Biochemist: The target is a flavin reductase like domain-containing protein from Eubacteriales, possibly just one domain of it, and the binder is a nanobody.

The target sequence is: MHTFQPCPIDVFESNPFTMLSKDWAVLTAGDEKKTNSMTISWGGFGVLWNKNVCYVFVRDSRYTKGFMDLCGTFSLTFFQKDFNRSILMYLGSVSGSREDKMKMTHLHVNYKDHIPFIDEGNLIVTCKMLSATRLTPDSFLDAEIEPQNYKNGDFHTMYIGEILTIMAR

The starting nanobody is: DVQLVESGGGVVQPGGSLRLSCVASGYSISGYLMGWYRQAPGKEREKVAHIVGGDLTLYADSAKGRFTISRDESKNTVYLQMNSLRPEDTAAYYCRALRFFGGDDYWGQGTLVTVSS

Predicted structure:
């Protein structure tokens, strides 16, 4: 296992659009007692409230949501481009409520300041949650969004997290 | 919009083989994790096998070494080859499609497999 090193925000050089929509990330929440992870392809990075932040979106139906709401922290794990993409597809499809996804994929959870992340990644962002806002039908000013994305009423909550640590290897 | 239709079930003696098929319509299976589940009378539905991305296959312990999941994207079909069948494999077998990144979760109506002498 290679040692993660701190990555200062000033040298963070990535295109967030391809980083999320094409490379994907694994969102992990929980504590040393229990964790859950899911692959995401939507989100963002930015500045809000004079803090460096991540924006992540989790549907009502996802098992990870309970961990987000209870624990108040989360991490994003990014992987090298040669990482097995089918594993990421699996993590984004199967609920952790019905099976142990880390056992099935042979991935390992590690921790930074009690925040869980996936040890096999090469870029880790840890966050403290600042805000959670559930999107509802009256949130959408474009009338096409709800029918295209939320037919079954499985709305997202937008979580805004302050970036605590970025680590790379 | 999305339909999954299983076929290939039947009655077979212990030690026999069956090949189940699941034909999908209304979408391409390449956008989904495809799987087979089974439910014996009086028991909970359990995972048998998953196939993801065309090359990642995951099996329940009870199926490992005897069953093989595969897919043919040109026919939009997923298969379960079941060999060395045992009476314990008697169940209704269901095809499932799980959309990547959440949302859609589709089930077929099932096909019955009976392993009996």
């Amino acid at each position: 296992m290679h040692t993660f090193q701190p990555c200062p925000i000033d040298v963070f050089e990535s295109n967030p659009f391809t980083m999320l929509s094409k490379d994907w990330a694994v969102l992990t929440a929980g504590d040393e007692k229990k964790t859950n992870s899911m692959t995401i392809s939507w989100g963002g990075f930015g500045v809000l409230w004079n803090k460096n932040v991540c924006y992540v979106f989790v549907r009502d139906s996802r098992y990870t949501k309970g961990f987000m709401d209870l624990c108040g922290t989360f991490s994003l794990t990014f992987f090298q481009k040669d990482f097995n993409r089918s594993i990421l597809m699996y993590l984004g499809s199967v609920s952790g409520s019905r099976e142990d996804k880390m056992k099935m994929t042979h991935l390992h959870v590690n921790y930074k300041d009690h925040i869980p992340f996936i040890d096999e990644g090469n870029l880790i962002v840890t966050c403290k949650m600042l805000s959670a806002t559930r999107l509802t039908p009256d949130s959408f000013l474009d009338a096409e969004i709800e029918p295209q994305n939320y037919k079954n009423g499985d709305f997202h909550t937008m979580y805004i997290g302050e970036i605590l640590t970025i680590m790379a290897r | 919009d999305v339909q999954l239709v299983e076929s290939g079930g039947g009655v077979v003696q212990p030690g026999g083989s069956l090949r189940l098929s699941c034909v999908a319509s209304g979408y391409s299976i390449s956008g989904y994790l495809m799987g087979w589940y089974r439910q014996a009378p009086g028991k909970e539905r359990e995972k048998v096998a998953h196939i993801v991305g065309g090359d990642l296959t995951l099996y329940a312990d009870s199926a490992k070494g005897r069953f093989t999941i595969s897919r043919d994207e040109s026919k939009n079909t997923v298969y379960l080859q079941m060999n060395s069948l045992r009476p314990e494999d008697t169940a209704a077998y269901y095809c499932r499609a799980l959309r990547f990144f959440g949302g859609d979760d589709y089930w077929g109506q099932g096909t019955l497999v009976t392993v009996s002498s």

Where do they meet?

Structural biologist: Mainly along the target helix carrying Ser86, Met89, Tyr90, Gly92 and Ser93, flanked by Val94 and Glu99 and by a patch around Trp24 and Thr39. The nanobody covers the helix with Leu33 from CDR1, Val52, Leu56 and Leu58 from CDR2, and Leu98 and Phe100 from CDR3, while its Phe101 reaches the patch. Numbering is sequential along each chain. All structures and binding effects here are computed predictions, not measurements.

Biochemist: What does the first round, Leu56→Arg + Phe101→Asp, do?

Structural biologist: Computed binding goes down sharply. Leu56 originally rests on target Ser86 and Ile87, and Phe101 on target Trp24, Thr39, Ile40 and Ser41, with a backbone hydrogen bond to Gly92. The variant has no reliable placement. Charges probably suit these packing positions poorly, though the two effects can't be separated.

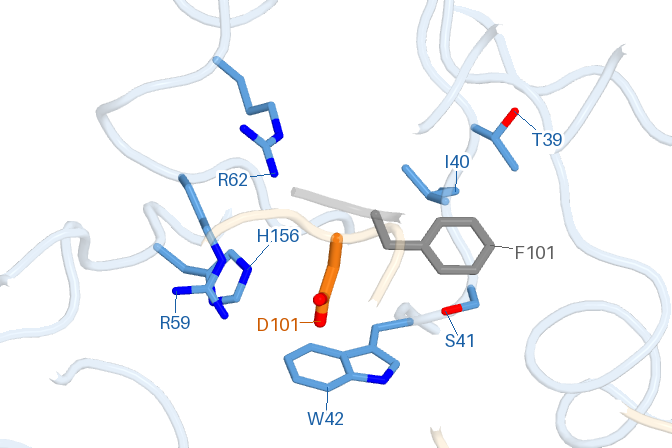
Phe101→Asp is shown with the old side chain gray, the new one orange, and target residues, including Thr39, Ile40 and Ser41, blue. These views use one predicted model apiece and draw its polar contacts as dashes; the description keeps to bonds found in a majority of the models.

Biochemist: And Val52→Ile, in CDR2?

Structural biologist: It badly underperforms the starting design in silico. Valine sits against target Ser86, Met89 and Tyr90, and with isoleucine no convincing complex emerges. There may be no room for another carbon.

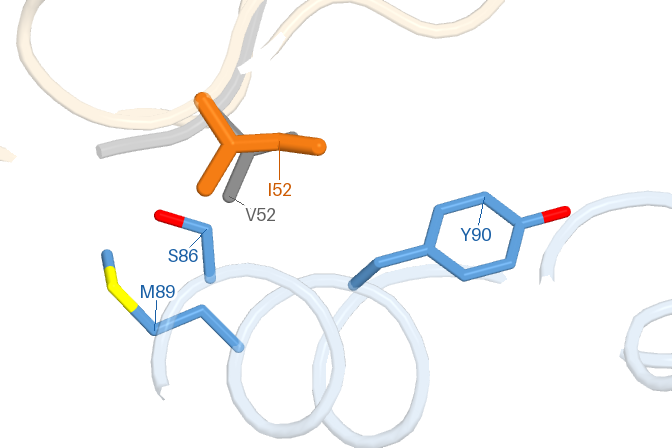
Val52→Ile appears beside target Ser86, Met89 and Tyr90.

Biochemist: What about Tyr59→Phe?

Structural biologist: Computed binding is essentially unchanged, so tyrosine stays. Either ring at this CDR2 position only grazes target Met104, suggesting the hydroxyl matters little.

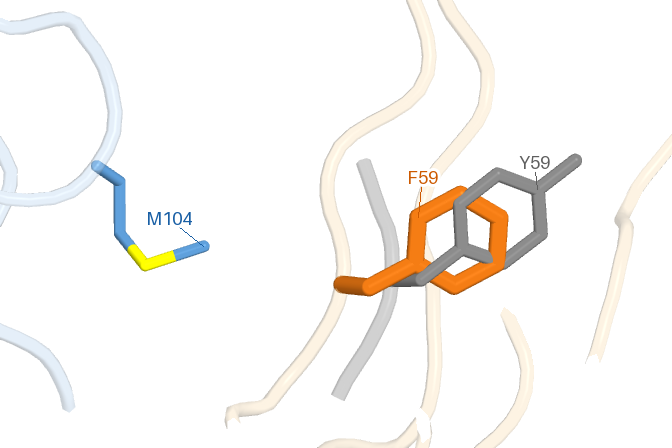
Tyr59→Phe is drawn with target Met104.

Biochemist: How does Val52→Trp fare?

Structural biologist: Computed binding drops steeply, and the nanobody's position becomes uncertain. As with isoleucine, the extra bulk probably crowds the helix where valine fits.

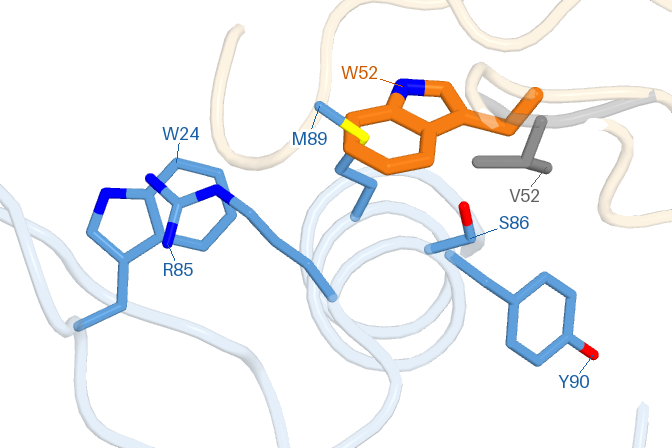
Val52→Trp is laid onto the earlier design's pose, near target Ser86, Met89 and Tyr90.

Biochemist: And its neighbour, Gly53→Ala?

Structural biologist: It underperforms heavily in silico. Glycine only brushes target Ser86 and Met89, yet alanine leaves no dependable binding mode. Those light contacts don't explain the loss; perhaps CDR2 needs a backbone shape that favors glycine.

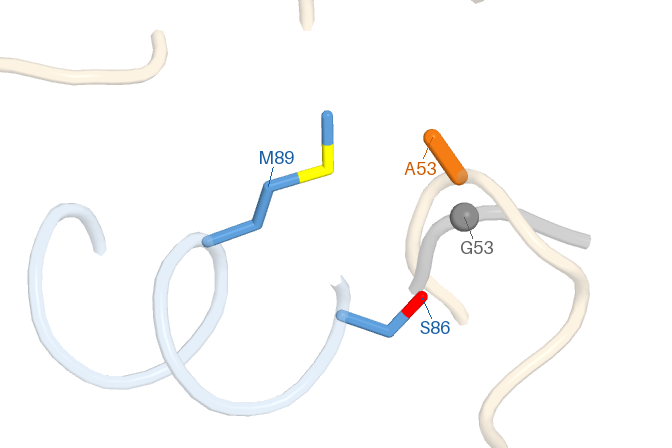
Gly53→Ala is shown near target Ser86 and Met89.

Biochemist: What happens with Leu98→Lys + Phe100→Met, in CDR3?

Structural biologist: Computed binding falls a long way. Leu98 normally lies on target Ser93 and Phe100 on target Met89, but this variant can't be placed with confidence. The added charge, the lost ring or both could be responsible.

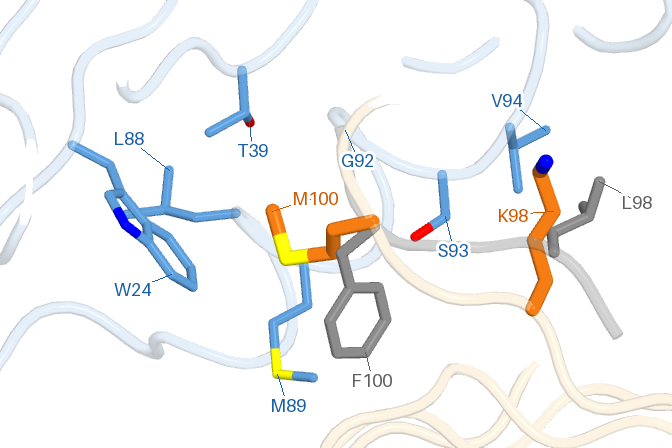
Leu98→Lys + Phe100→Met appears with target residues including Met89, Ser93 and Val94.

Biochemist: What does His50→Tyr do?

Structural biologist: Computed binding goes up greatly, making this the best design so far. Histidine at this CDR2 position hardly reaches target Tyr90, Val94 and Glu99. Tyrosine packs against all three and hydrogen bonds to Glu99, while the nanobody's Lys47 gains contact with target Met104. The longer aromatic side chain appears to fill a gap and bring its hydroxyl to an acceptor.

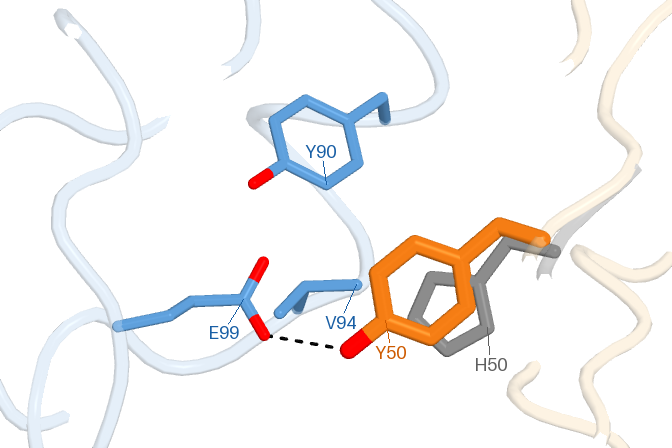
His50→Tyr is shown with target Tyr90, Val94 and Glu99.

Biochemist: On that background, what about Tyr50→Ser + Phe100→Met?

Structural biologist: The pair underperforms by a wide margin in silico. Ser50 makes no lasting target contact, whereas Met100 keeps target Met89 and adds Trp24. Losing tyrosine's packing and hydrogen bond is the likelier cause, though this round doesn't isolate it.

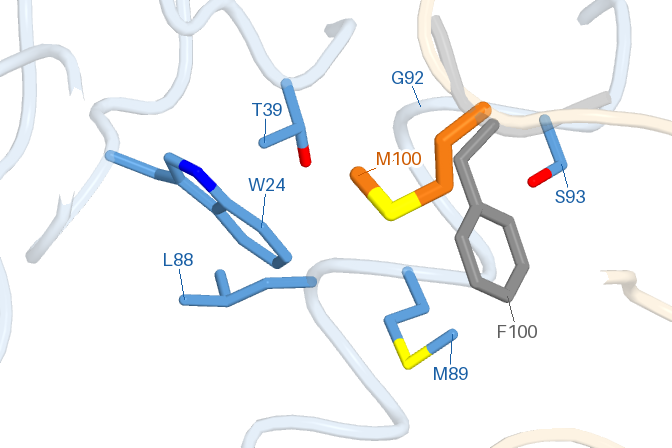
Phe100→Met is drawn with target residues including Trp24 and Met89.

Biochemist: And Leu33→Ile, in CDR1?

Structural biologist: Computed binding goes down. In the best design so far, leucine touches target Tyr90, Ser93 and Val94; isoleucine loses Val94. Branching nearer the backbone seems to fit this surface less well.

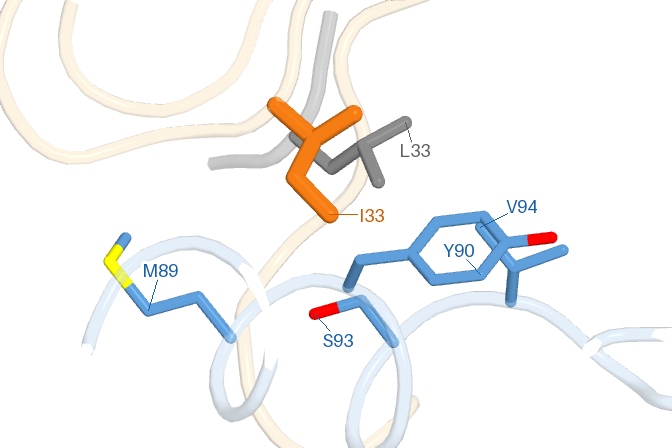
Leu33→Ile appears beside target Met89, Tyr90, Ser93 and Val94.

Biochemist: How about Tyr50→His + Gly102→Ser?

Structural biologist: It strongly underperforms in silico, with no trustworthy arrangement of the complex. The reversion removes the tyrosine that engages target Tyr90, Val94 and Glu99. Serine may also disturb CDR3, where Gly102 skims target Arg62 and Gly92.

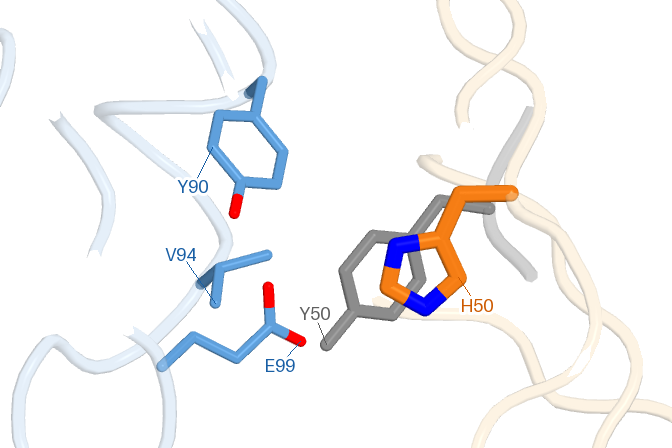
Tyr50→His is shown with target Tyr90, Val94 and Glu99.

Biochemist: What comes of Phe100→Tyr + Gly103→Pro?

Structural biologist: This outperforms the best design so far in silico, and both mutations carry forward. Tyr100 keeps the contact with target Met89. Gly103 scarcely meets target Asn152, whereas proline leans on target Arg59 and may stiffen CDR3. The nanobody's Val52 also picks up target Tyr90. Its Phe101 now packs against target Gly92 but gives up the hydrogen bond there, along with Ile40 and Ser41. Neither mutation can take the credit alone.

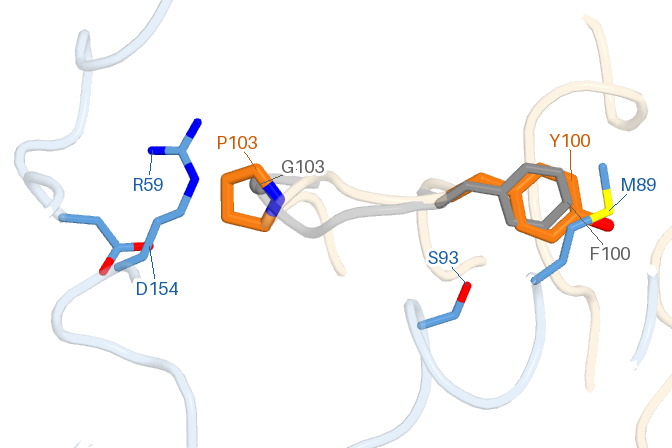
Phe100→Tyr + Gly103→Pro is drawn with target Arg59, Met89, Ser93 and Asp154.

Biochemist: And Gly31→Ala?

Structural biologist: Computed binding holds about level, and glycine is kept. Neither residue at this CDR1 position touches the target consistently.

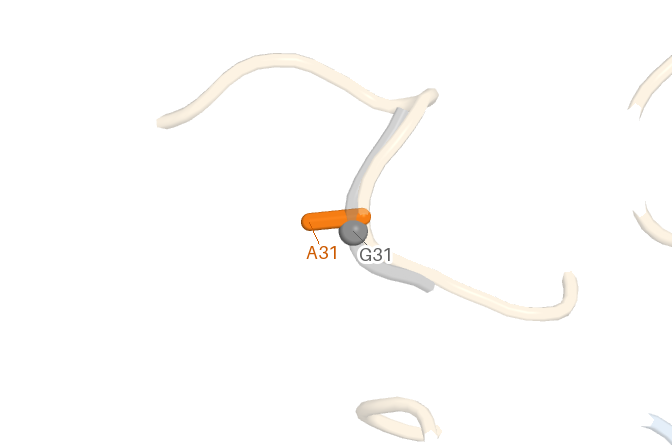
Gly31→Ala is shown with no target residue close enough to draw.

Biochemist: What about Gly54→Asp + Phe101→Leu?

Structural biologist: Computed binding goes up, so both join the best design so far. Like phenylalanine, Leu101 contacts target Trp24 and Thr39, but it also recovers Ser41 and the backbone hydrogen bond with Gly92. A smaller hydrophobic side chain may let the loop settle closer. In CDR2, Asp54 lightly touches target Ser86 where glycine has no stable contact, and Leu58 gains target Met104, so either mutation could contribute.

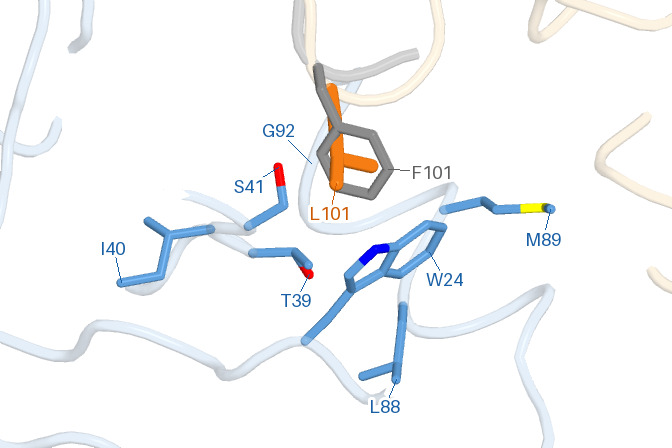
Phe101→Leu appears among target residues including Trp24, Thr39, Ser41 and Gly92.

Biochemist: How does Tyr100→Phe + Leu101→Phe compare?

Structural biologist: It underperforms in silico. Phe100 still meets target Met89, and Phe101 target Trp24 and Thr39, but the Ser41 contact and Gly92 hydrogen bond disappear. So does the bond from nanobody Asp55 to target Ser86. This fits a preference for leucine at 101, although the missing hydroxyl at 100 may matter too.

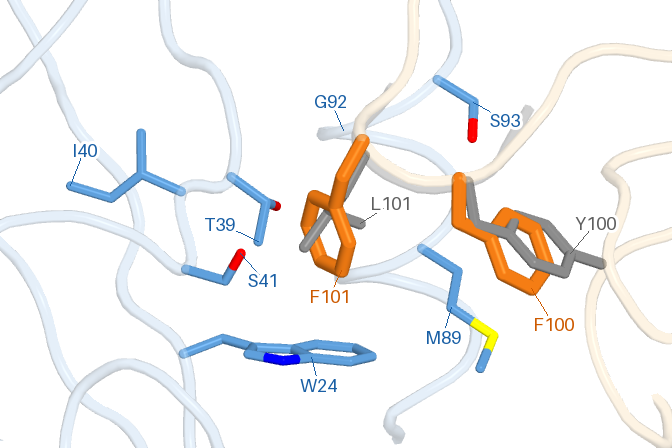
Tyr100→Phe + Leu101→Phe is shown with target residues including Trp24, Ser41, Met89 and Gly92.

Biochemist: And Leu101→Asn alone?

Structural biologist: Computed binding plunges. Asparagine keeps the backbone bond to target Gly92 but loses leucine's packing against Trp24, Thr39 and Ser41. Nanobody Tyr100 takes over the first two and Asp54 bonds to target Ser86, while nanobody Val52, Asp55 and Leu98 each lose an interaction. Since asparagine is close to leucine in size, the patch probably needs a nonpolar partner.

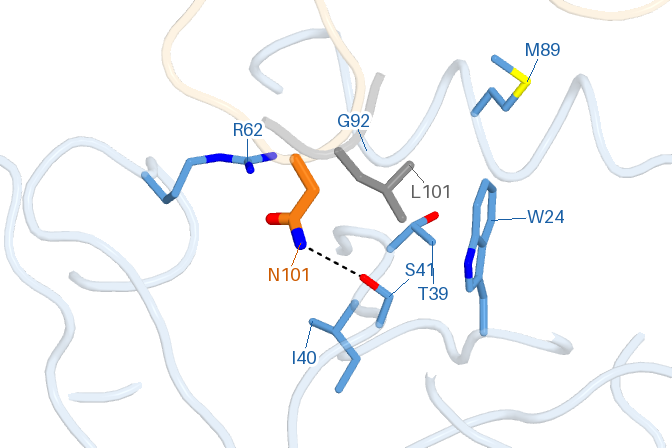
Leu101→Asn is drawn near target residues including Trp24, Thr39, Ser41 and Gly92.

Biochemist: What does Leu98→Ser + Tyr100→Phe give?

Structural biologist: Computed binding goes down. Ser98 retains target Ser93 but loses Val94, while Phe100 spreads from target Met89 onto Trp24, Thr39 and Gly92. In CDR2, Asp54 gains a hydrogen bond to target Ser86, but Val52 and Asp55 lose theirs, and Val52 leaves target Tyr90. The new contacts apparently don't repay those lost along the helix.

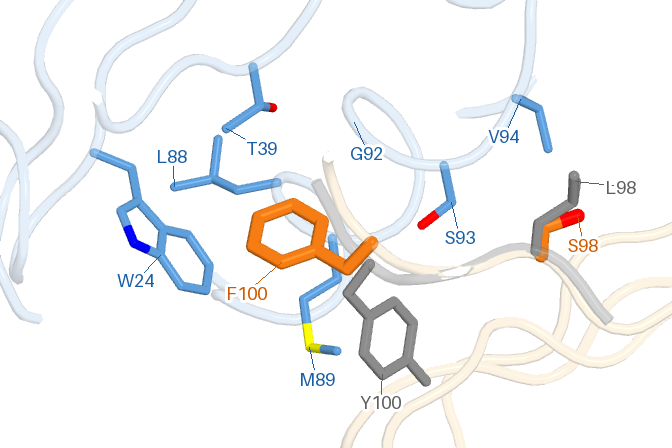
Leu98→Ser + Tyr100→Phe appears with target residues including Trp24, Met89, Ser93 and Val94.

Biochemist: Which design is best overall?

Structural biologist: The one carrying His50→Tyr + Gly54→Asp + Phe100→Tyr + Phe101→Leu + Gly103→Pro. It far outperforms the start in silico, and its interface is predicted with confidence.

Its sequence is: DVQLVESGGGVVQPGGSLRLSCVASGYSISGYLMGWYRQAPGKEREKVAYIVGDDLTLYADSAKGRFTISRDESKNTVYLQMNSLRPEDTAAYYCRALRYLGPDDYWGQGTLVTVSS

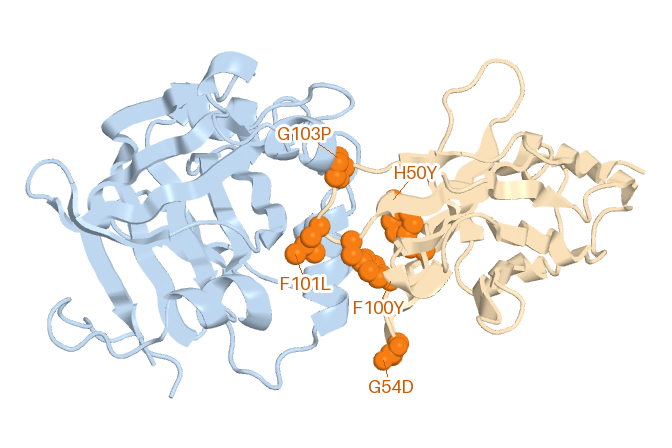
The whole final complex has the target in pale blue and the nanobody in pale orange, with side chains that differ from the start as orange spheres.

Biochemist: So what does this target want from a binder?

Structural biologist: The predictions favor a close, largely nonpolar fit along the helix, supplied by nanobody Leu33, Val52, Leu56, Leu58 and Leu98, with Asp55 hydrogen bonding to target Ser86. They favor tyrosine at 50, reaching target Tyr90, Val94 and Glu99, and a hydrophobic residue such as leucine at 101, against target Trp24 and Thr39 with its backbone bonded to Gly92. Tyr100 over target Met89 and Pro103 on target Arg59 are favored as a pair. They argue against enlarging nanobody Val52 or Gly53, changing the branching at 33, or making 101 polar. Less certainly, because those mutations come in pairs, they also disfavor positive charge at 56 or 98, and serine at 50, 98 or 102.